Changing an antibody Fv against a muconolactone isomerase domain protein

The target is a muconolactone isomerase domain-containing protein from Actinomycetes.

Target sequence: MEYLVDMRTTVPEGTTDDEVADMRRREAVRAAELVEQGNLLRLWRPPLAPGEWRTWGLFRADDADQLETVLASMPLRAWRTEDVTPLTPHPSDPGQPPR

The binder is an antibody Fv, starting from: VH: DVQLQESGPSLVKPSQTLSLTCSVTGDSITNFHLSWIRKFPGNRLEYMGYVSALGSAAYNPSLKSRISITRDTSKNQYYLDLNSVTTEDTATYYCANFLFSYWGQGTLVTVSA VL: DIVLTQSPATLSVTPGNSVSLSCRASQSEGIFIHWYQQKSHESPRLLIKFDSKRVSGIPSRFSGSGSGTDFTLSINSVETEDFGMYFCQQFDFPINTFGGGTKLEIK

The two are predicted to dock like this:
């Protein structure tokens, strides 16, 4: 099942630039693993206000419990608020294979 | 226990299209991201491009006008097409997964008149 | 474009000695380096991913280190099965770049 996840990151006060860089690097490693596992399909940058850290992700998981496990495994989860929208195939989706 | 295996002709004439298949066993390719890599005589490796789990592709800019990477999920196969080959395209061609932890055995393709 | 320069091109070593293989990147930000071994007539074998993470099943005598533009593969107490080609690779979307390789050979 596919999920659209709106991920908003807020860096805690007092976090150093080195700590942010380390977190970004660890996040990139985990994201690459999730791509390999088939759990992360696409990432987008929505329109952003200045200084805003926000990403839209298309995730694939068996169910909402597996999705939570996937999201909890990401290092940036500690700094993030997530809005999850489950997606259902649309009959007119040009990417959907024929019956 | 994923396995990758390249197949196709070992000899291609200049100006023709080189066409290779990567067959996947041990898992379905619907969640799979696959890359093509080639090794020239003299041991230089070149990343050619990939096809994603959604079926979209991206290519090395040096090849972009000549390369196509596609898949067929019903056959569990990936395809590499390289158009207008020259002798400089003589290489061993590999398929590999996203993290490069699984590689096919490679297939040598010689481009010669 | 990112360029990876591996040095030396050839490294001769007596078994039992330790060696370091160098990979230098032309850019410093946002890159990860993977390391591969390739023996004659074999496919590349991933040794180290993401600069320093050893792949499961790879002997502990192999280690990766480095940051910025300078990366190193170390082999402690080289064994006879270790001789062959070693490649570094920049892992970045969408296009990955390989170094020119280092040949490790018996002295």
């Amino acid at each position: 099942m596919e999920y659209l996840v709106d991920m908003r990151t807020t860096v805690p006060e007092g976090t150093t630039d080195d700590e942010v860089a380390d977190m970004r690097r660890r996040e990139a490693v985990r994201a690459a693993e999730l791509v390999e596992q088939g759990n992360l399909l696409r990432l987008w940058r929505p329109p952003l206000a200045p200084g805003e850290w926000r990403t839209w992700g298309l995730f694939r998981a068996d169910d909402a419990d597996q999705l939570e496990t996937v999201l909890a495994s990401m290092p940036l989860r500690a700094w993030r608020t997530e809005d999850v929208t489950p997606l259902t195939p649309h009959p007119s989706d040009p990417g959907q294979p024929p019956r | 226990d994923v396995q990758l295996q390249e197949s196709g002709p070992s000899l291609v004439k200049p100006s023709q299209t080189l066409s290779l298949t990567c067959s996947v066993t041990g898992d379905s390719i619907t969640n799979f991201h696959l890359s093509w890599i080639r090794k020239f005589p003299g041991n230089r490796l070149e990343y050619m491009g990939y096809v994603s789990a959604l079926g979209s592709a991206a290519y090395n800019p040096s090849l972009k006008s000549r390369i196509s990477i596609t898949r067929d999920t019903s056959k569990n196969q990936y395809y590499l097409d390289l158009n207008s080959v020259t002798t400089e395209d003589t290489a061993t061609y590999y398929c590999a997964n996203f993290l490069f932890s699984y590689w096919g055995q490679g297939t040598l393709v010689t481009v010669s008149a | 474009d990112i360029v990876l320069t591996q040095s030396p091109a050839t490294l001769s070593v007596t078994p039992g000695n330790s060696v370091s293989l160098s990979c230098r990147a032309s850019q410093s930000e946002g890159i990860f380096i993977h390391w591969y071994q390739q023996k004659s007539h074999e496919s590349p074998r991933l040794l180290i991913k993401f600069d320093s993470k050893r792949v499961s099943g790879i002997p502990s005598r192999f280690s990766g280190s480095g940051s910025g533009t300078d990366f190193t593969l170390s082999i402690n107490s080289v064994e006879t099965e270790d001789f062959g080609m070693y490649f570094c690779q920049q892992f970045d979307f969408p296009i990955n770049t390989f170094g020119g390789g280092t040949k490790l050979e018996i002295k």

The site combines a helical stretch (R25, A28, V29, A31, A32, E33, V35, E36, Q37), strand residues L41, R42, L58 and R60, and loop residues G38 and P98. Binder residues are marked VH or VL and numbered sequentially along each chain; unmarked residues are the target's. All structures and effects on binding here are computed, not measured. Each design is built on, and compared with, the best so far, called the incumbent.

1. What is the predicted net effect on binding of VH H33E/N97R? A large loss. In the incumbent, VH N97 in CDR-H3 hydrogen-bonds to E36 and rests against it, while VH H33 in CDR-H1 grazes V35. The variant has no reliable pose. Arginine may be too long for this spot despite its complementary charge, or glutamate may be unwelcome beside nonpolar V35.

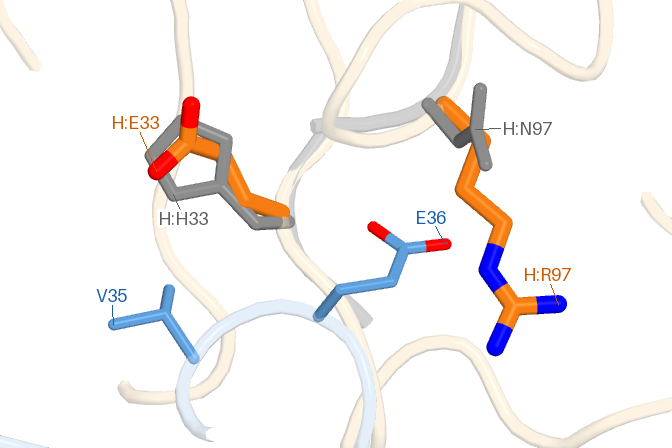
VH N97R/H33E laid onto the earlier pose near V35 and E36, with old side chains gray, new ones orange and target residues blue. The close-ups each come from a single predicted structure, whose polar contacts are dashed; the text goes by what most predictions agree on, which may be fewer bonds.

2. Is predicted binding enhanced by VL D51E/K53G? No, it is diminished. In CDR-L2, VL E51 keeps the salt bridge to R25, but VL G53 gives up the lysine's light touch on V29 and E33. Nearby, VL F50 loses contact with A32. A longer acid or a more flexible backbone may shift the loop.

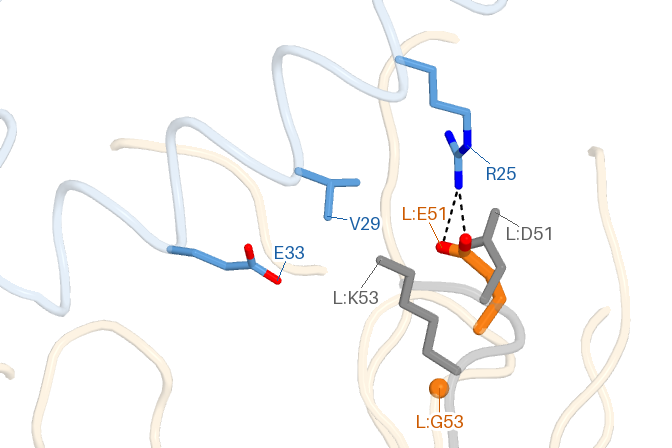
VL D51E/K53G with R25, V29 and E33.

3. What is the expected binding outcome of VL F32Y/D51Y? Probably greatly diminished binding. VL F32 in CDR-L1 lies against R25, A28 and V29, and VL D51 pairs with the charge of R25. With both replaced by tyrosine, the Fv cannot be placed confidently. Losing the acid is a plausible cause, though the hydroxyl on VL Y32 could also interfere.

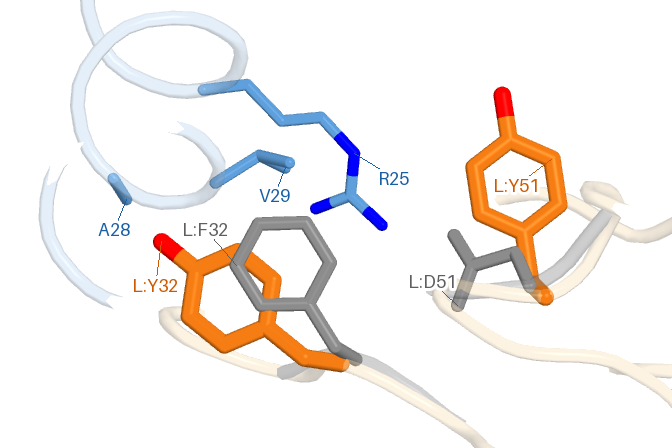
VL F32Y/D51Y laid onto the earlier pose beside R25, A28 and V29.

4. Compared with the incumbent, does VH F98W with VL F50V improve predicted binding? No, it declines sharply. VH F98 covers A32, V35 and E36 and makes a backbone hydrogen bond to E36, while VL F50 covers V29 and A32. The variant yields no dependable pose. Tryptophan may crowd the helix, valine may fall short of it, or both.

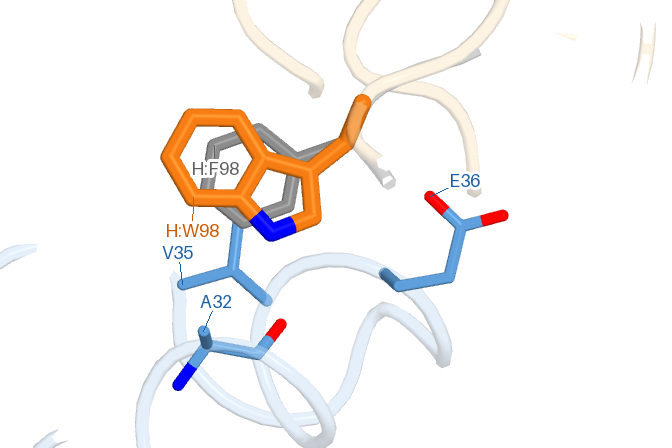
VH F98W laid onto the earlier pose at A32, V35 and E36.

5. What net effect is predicted for VH F98H with VL I31V? A large loss in binding. Histidine puts a smaller, more polar ring where VH F98 meets A32, V35 and E36. VL I31 makes a backbone hydrogen bond to R25, which valine could in principle keep. The pose becomes uncertain, so neither change can be blamed individually.

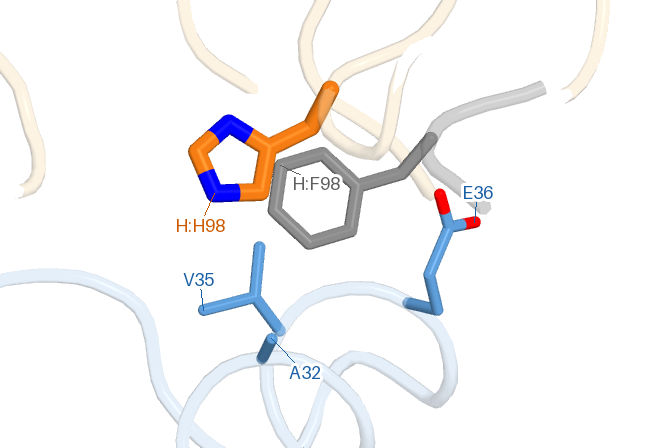
VH F98H with A32, V35 and E36.

6. Does VH N97Y enhance modelled binding? No, it is greatly diminished. This change alone, replacing the small amide that hydrogen-bonds to E36, leaves no convincing pose. Together with design 1, it suggests that there is little room here for a large side chain, even one able to donate a hydrogen bond.

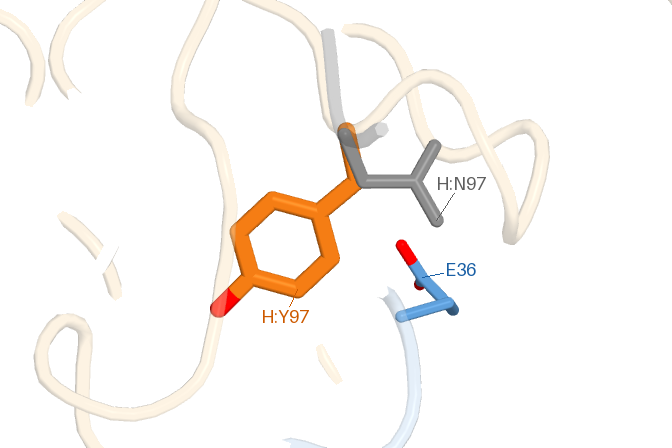
VH N97Y laid onto the earlier pose next to E36.

7. What binding outcome is expected from VH L99F? Probably much weaker binding. VH L99 sits against A32 and E36 and makes a backbone hydrogen bond to E36. Phenylalanine is also hydrophobic, yet the variant finds no trustworthy placement. Its larger, rigid ring may prevent CDR-H3 from settling against the helix.

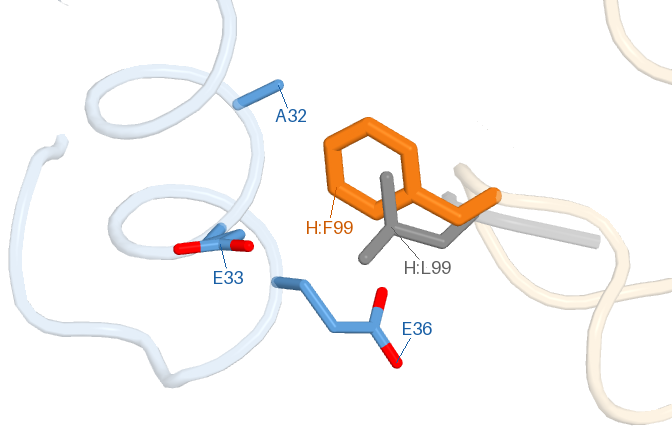
VH L99F laid onto the earlier pose near A32, E33 and E36.

8. Relative to the incumbent, does VL F50W have improved predicted binding? Yes, it improves. VL W50 contacts V29 and A32 just as phenylalanine does, so no new partner explains the gain. The broader indole ring probably covers this nonpolar patch more fully. This design becomes the incumbent.

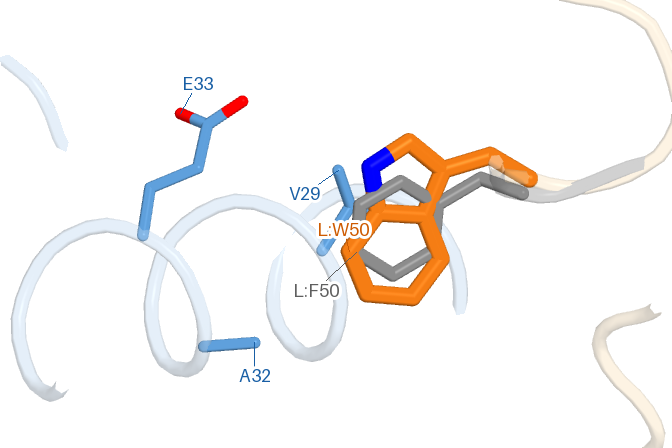
VL F50W with V29, A32 and E33.

9. What is the modelled net effect on binding of VH T30N with VL I31Q? Essentially none. The backbone hydrogen bond from VH T30 to R60 disappears, and VL Q31 only brushes R25. The backbone hydrogen bond to R25 now comes from neighboring VL G30, which may compensate. The incumbent stays.

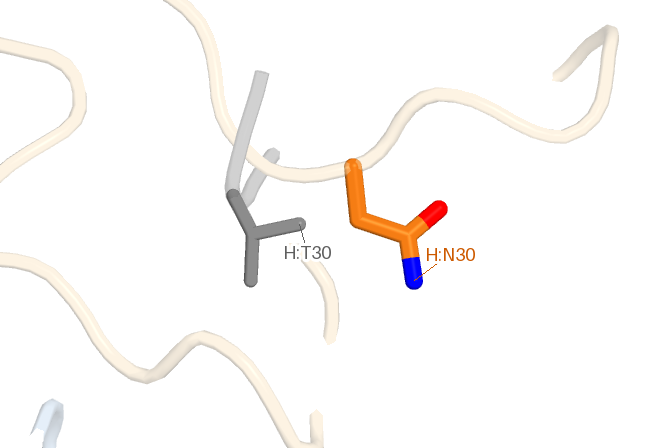
VH T30N, with the old binder laid onto the new pose and no target residue close enough to draw.

10. Is binding predicted to be enhanced by VH N31Y/F32R? Yes, enhanced. In CDR-H1, VH Y31 lies against R60 in place of the asparagine's hydrogen bond; aromatic rings often pair well with arginine. VH R32 hydrogen-bonds to the backbone of Q37, whereas phenylalanine only grazes E36. These contacts apparently outweigh the loss of the backbone hydrogen bond from VH T30 to R60. Both changes are carried forward, with their separate contributions unknown.

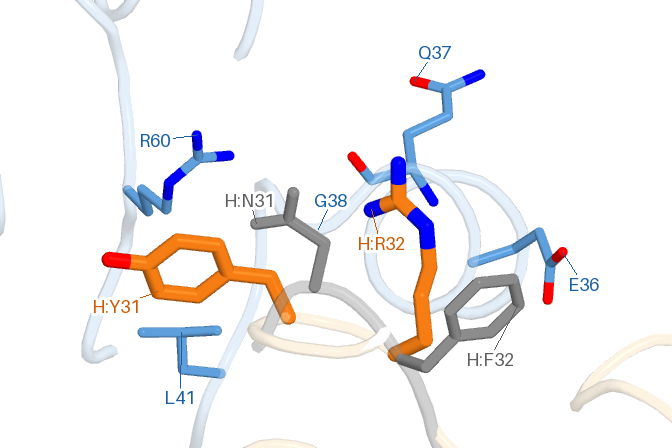
VH N31Y/F32R with E36, Q37, G38, L41 and R60.

11. What is the expected outcome of VH S56E with VL G30L? Probably unchanged binding. Neither original residue touches the target consistently. Now VH E56 in CDR-H2 forms a salt bridge with R42, and VL L30 leans on R25. The added contacts do not explain the flat result, although exposed salt bridges often contribute little. The incumbent stands.

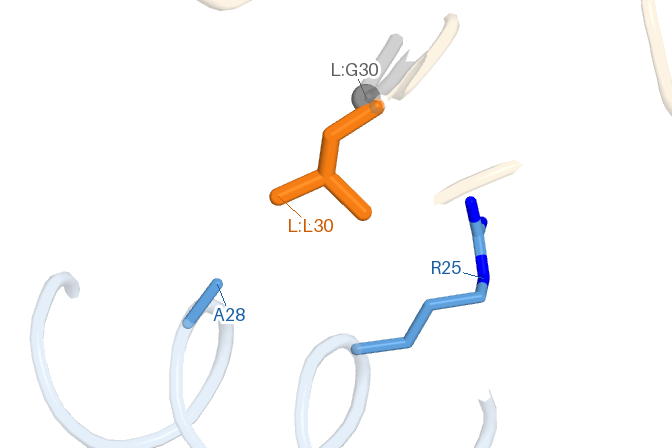
VL G30L with R25 and A28.

12. Against the incumbent, does VL F32L/W50F improve predicted binding? No, it declines. VL L32 still reaches R25 but loses the ring's contact with A28 and V29. VL F50 keeps V29 and A32, yet reverses the change favored in design 8. Less side-chain surface against the helix at both positions is a likely explanation.

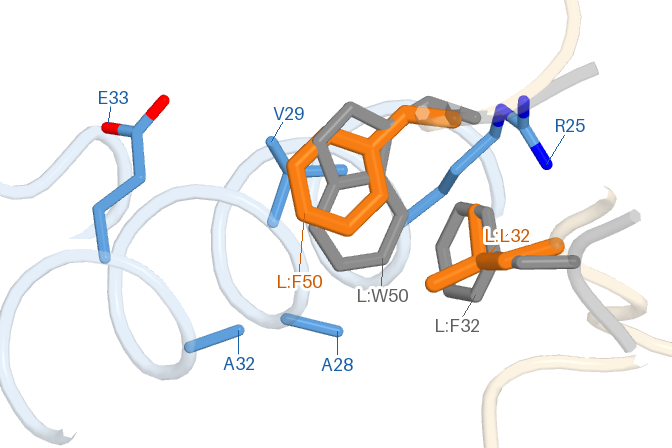
VL F32L/W50F with R25, A28, V29, A32 and E33.

13. What net effect on binding is computed for VL G30L/P94G? A net gain. VL L30 only skims R25, and VL G94, like the proline it replaces, makes no lasting contact. However, VL F93 now settles onto A28, A31 and A32. Removing proline may free CDR-L3 to bring that ring in. The leucine brings no gain with a different partner in design 11, which fits this reading without proving it. Both changes join the incumbent.

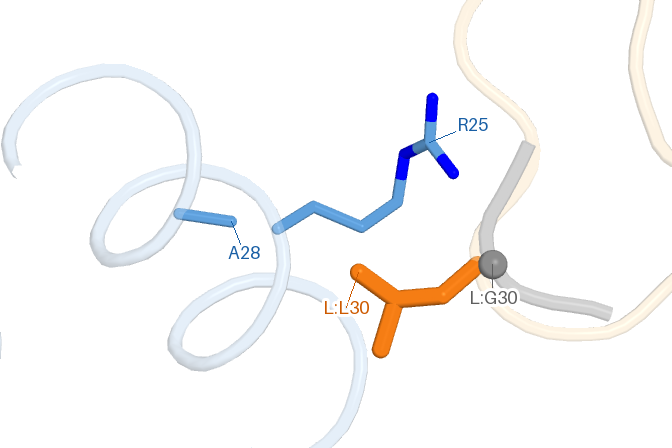
VL G30L with R25 and A28.

14. Is modelled binding enhanced by VH R32Q with VL F93L? No, it is diminished. The shorter, neutral VH Q32 loses the hydrogen bond to the Q37 backbone. VL L93 retains A32 but no longer covers A28 or A31, whose small side chains seem to suit a broad ring. Either loss could account for the decline.

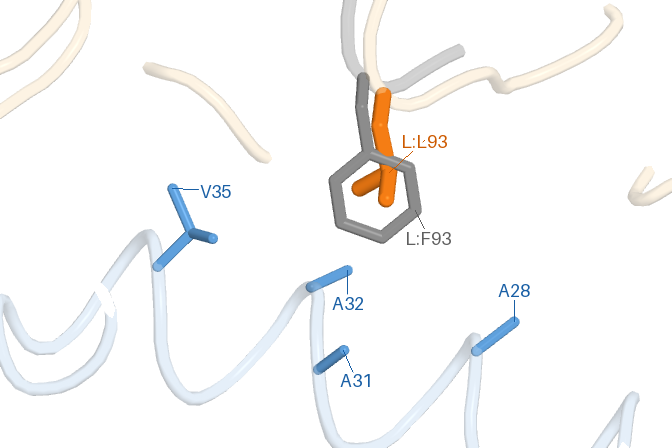
VL F93L with A28, A31, A32 and V35.

15. What is the expected binding outcome of VH F98H alone? Probably diminished binding. VH H98 keeps A32, V35 and the backbone hydrogen bond to E36, but no longer rests against E36, and VH L99 loses its own backbone hydrogen bond to that residue. Histidine seems to seat CDR-H3 less well. Unlike in design 5, the pose survives, perhaps because the incumbent has more support elsewhere or because VL I31 is retained.

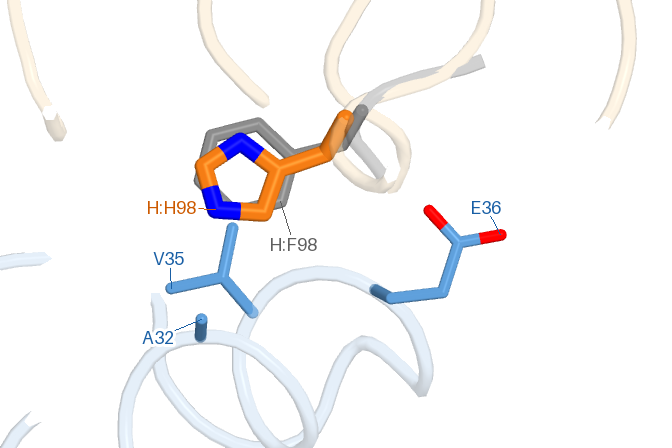
VH F98H with A32, V35 and E36.

The best design overall is design 13, which carries VH N31Y/F32R and VL G30L/F50W/P94G. It has a confidently modelled interface and is predicted to bind far better than the starting Fv.

Final sequence: VH: DVQLQESGPSLVKPSQTLSLTCSVTGDSITYRHLSWIRKFPGNRLEYMGYVSALGSAAYNPSLKSRISITRDTSKNQYYLDLNSVTTEDTATYYCANFLFSYWGQGTLVTVSA VL: DIVLTQSPATLSVTPGNSVSLSCRASQSELIFIHWYQQKSHESPRLLIKWDSKRVSGIPSRFSGSGSGTDFTLSINSVETEDFGMYFCQQFDFGINTFGGGTKLEIK

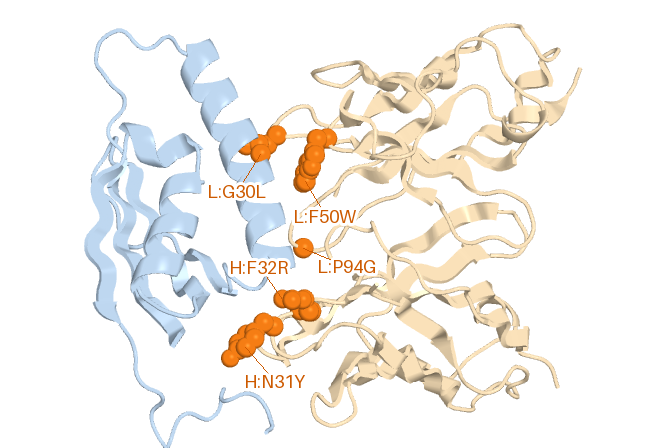
The whole final complex, with the target pale blue, the binder pale orange and side chains that differ from the start as orange spheres.

For this target, the predictions favor broad aromatic coverage of the helix around A28, V29, A31, A32 and V35, supplied by VL F32, VL W50, VL F91, VL F93 and VH F98. Flexible VL G94 may help position its neighbor. At E36, they favor the original CDR-H3 arrangement: a small amide at VH N97, phenylalanine at VH F98 and leucine at VH L99, with the backbone hydrogen bonds intact.

Around this core, the favored design pairs R25 with the short acid VL D51 and the backbone of VL I31, the Q37 backbone with the long donor VH R32, and R60 with aromatic VH Y31. VH H33 meets V35, and hydrophobic VH L54 lies against L41 and R42.

The predictions argue against adding bulk at VH N97 or VH L99, putting histidine at VH F98 and, less certainly because those changes come in pairs, shrinking the VL rings or replacing VL D51. Extra contacts at the rim, such as a salt bridge to R42, do not guarantee better predicted binding.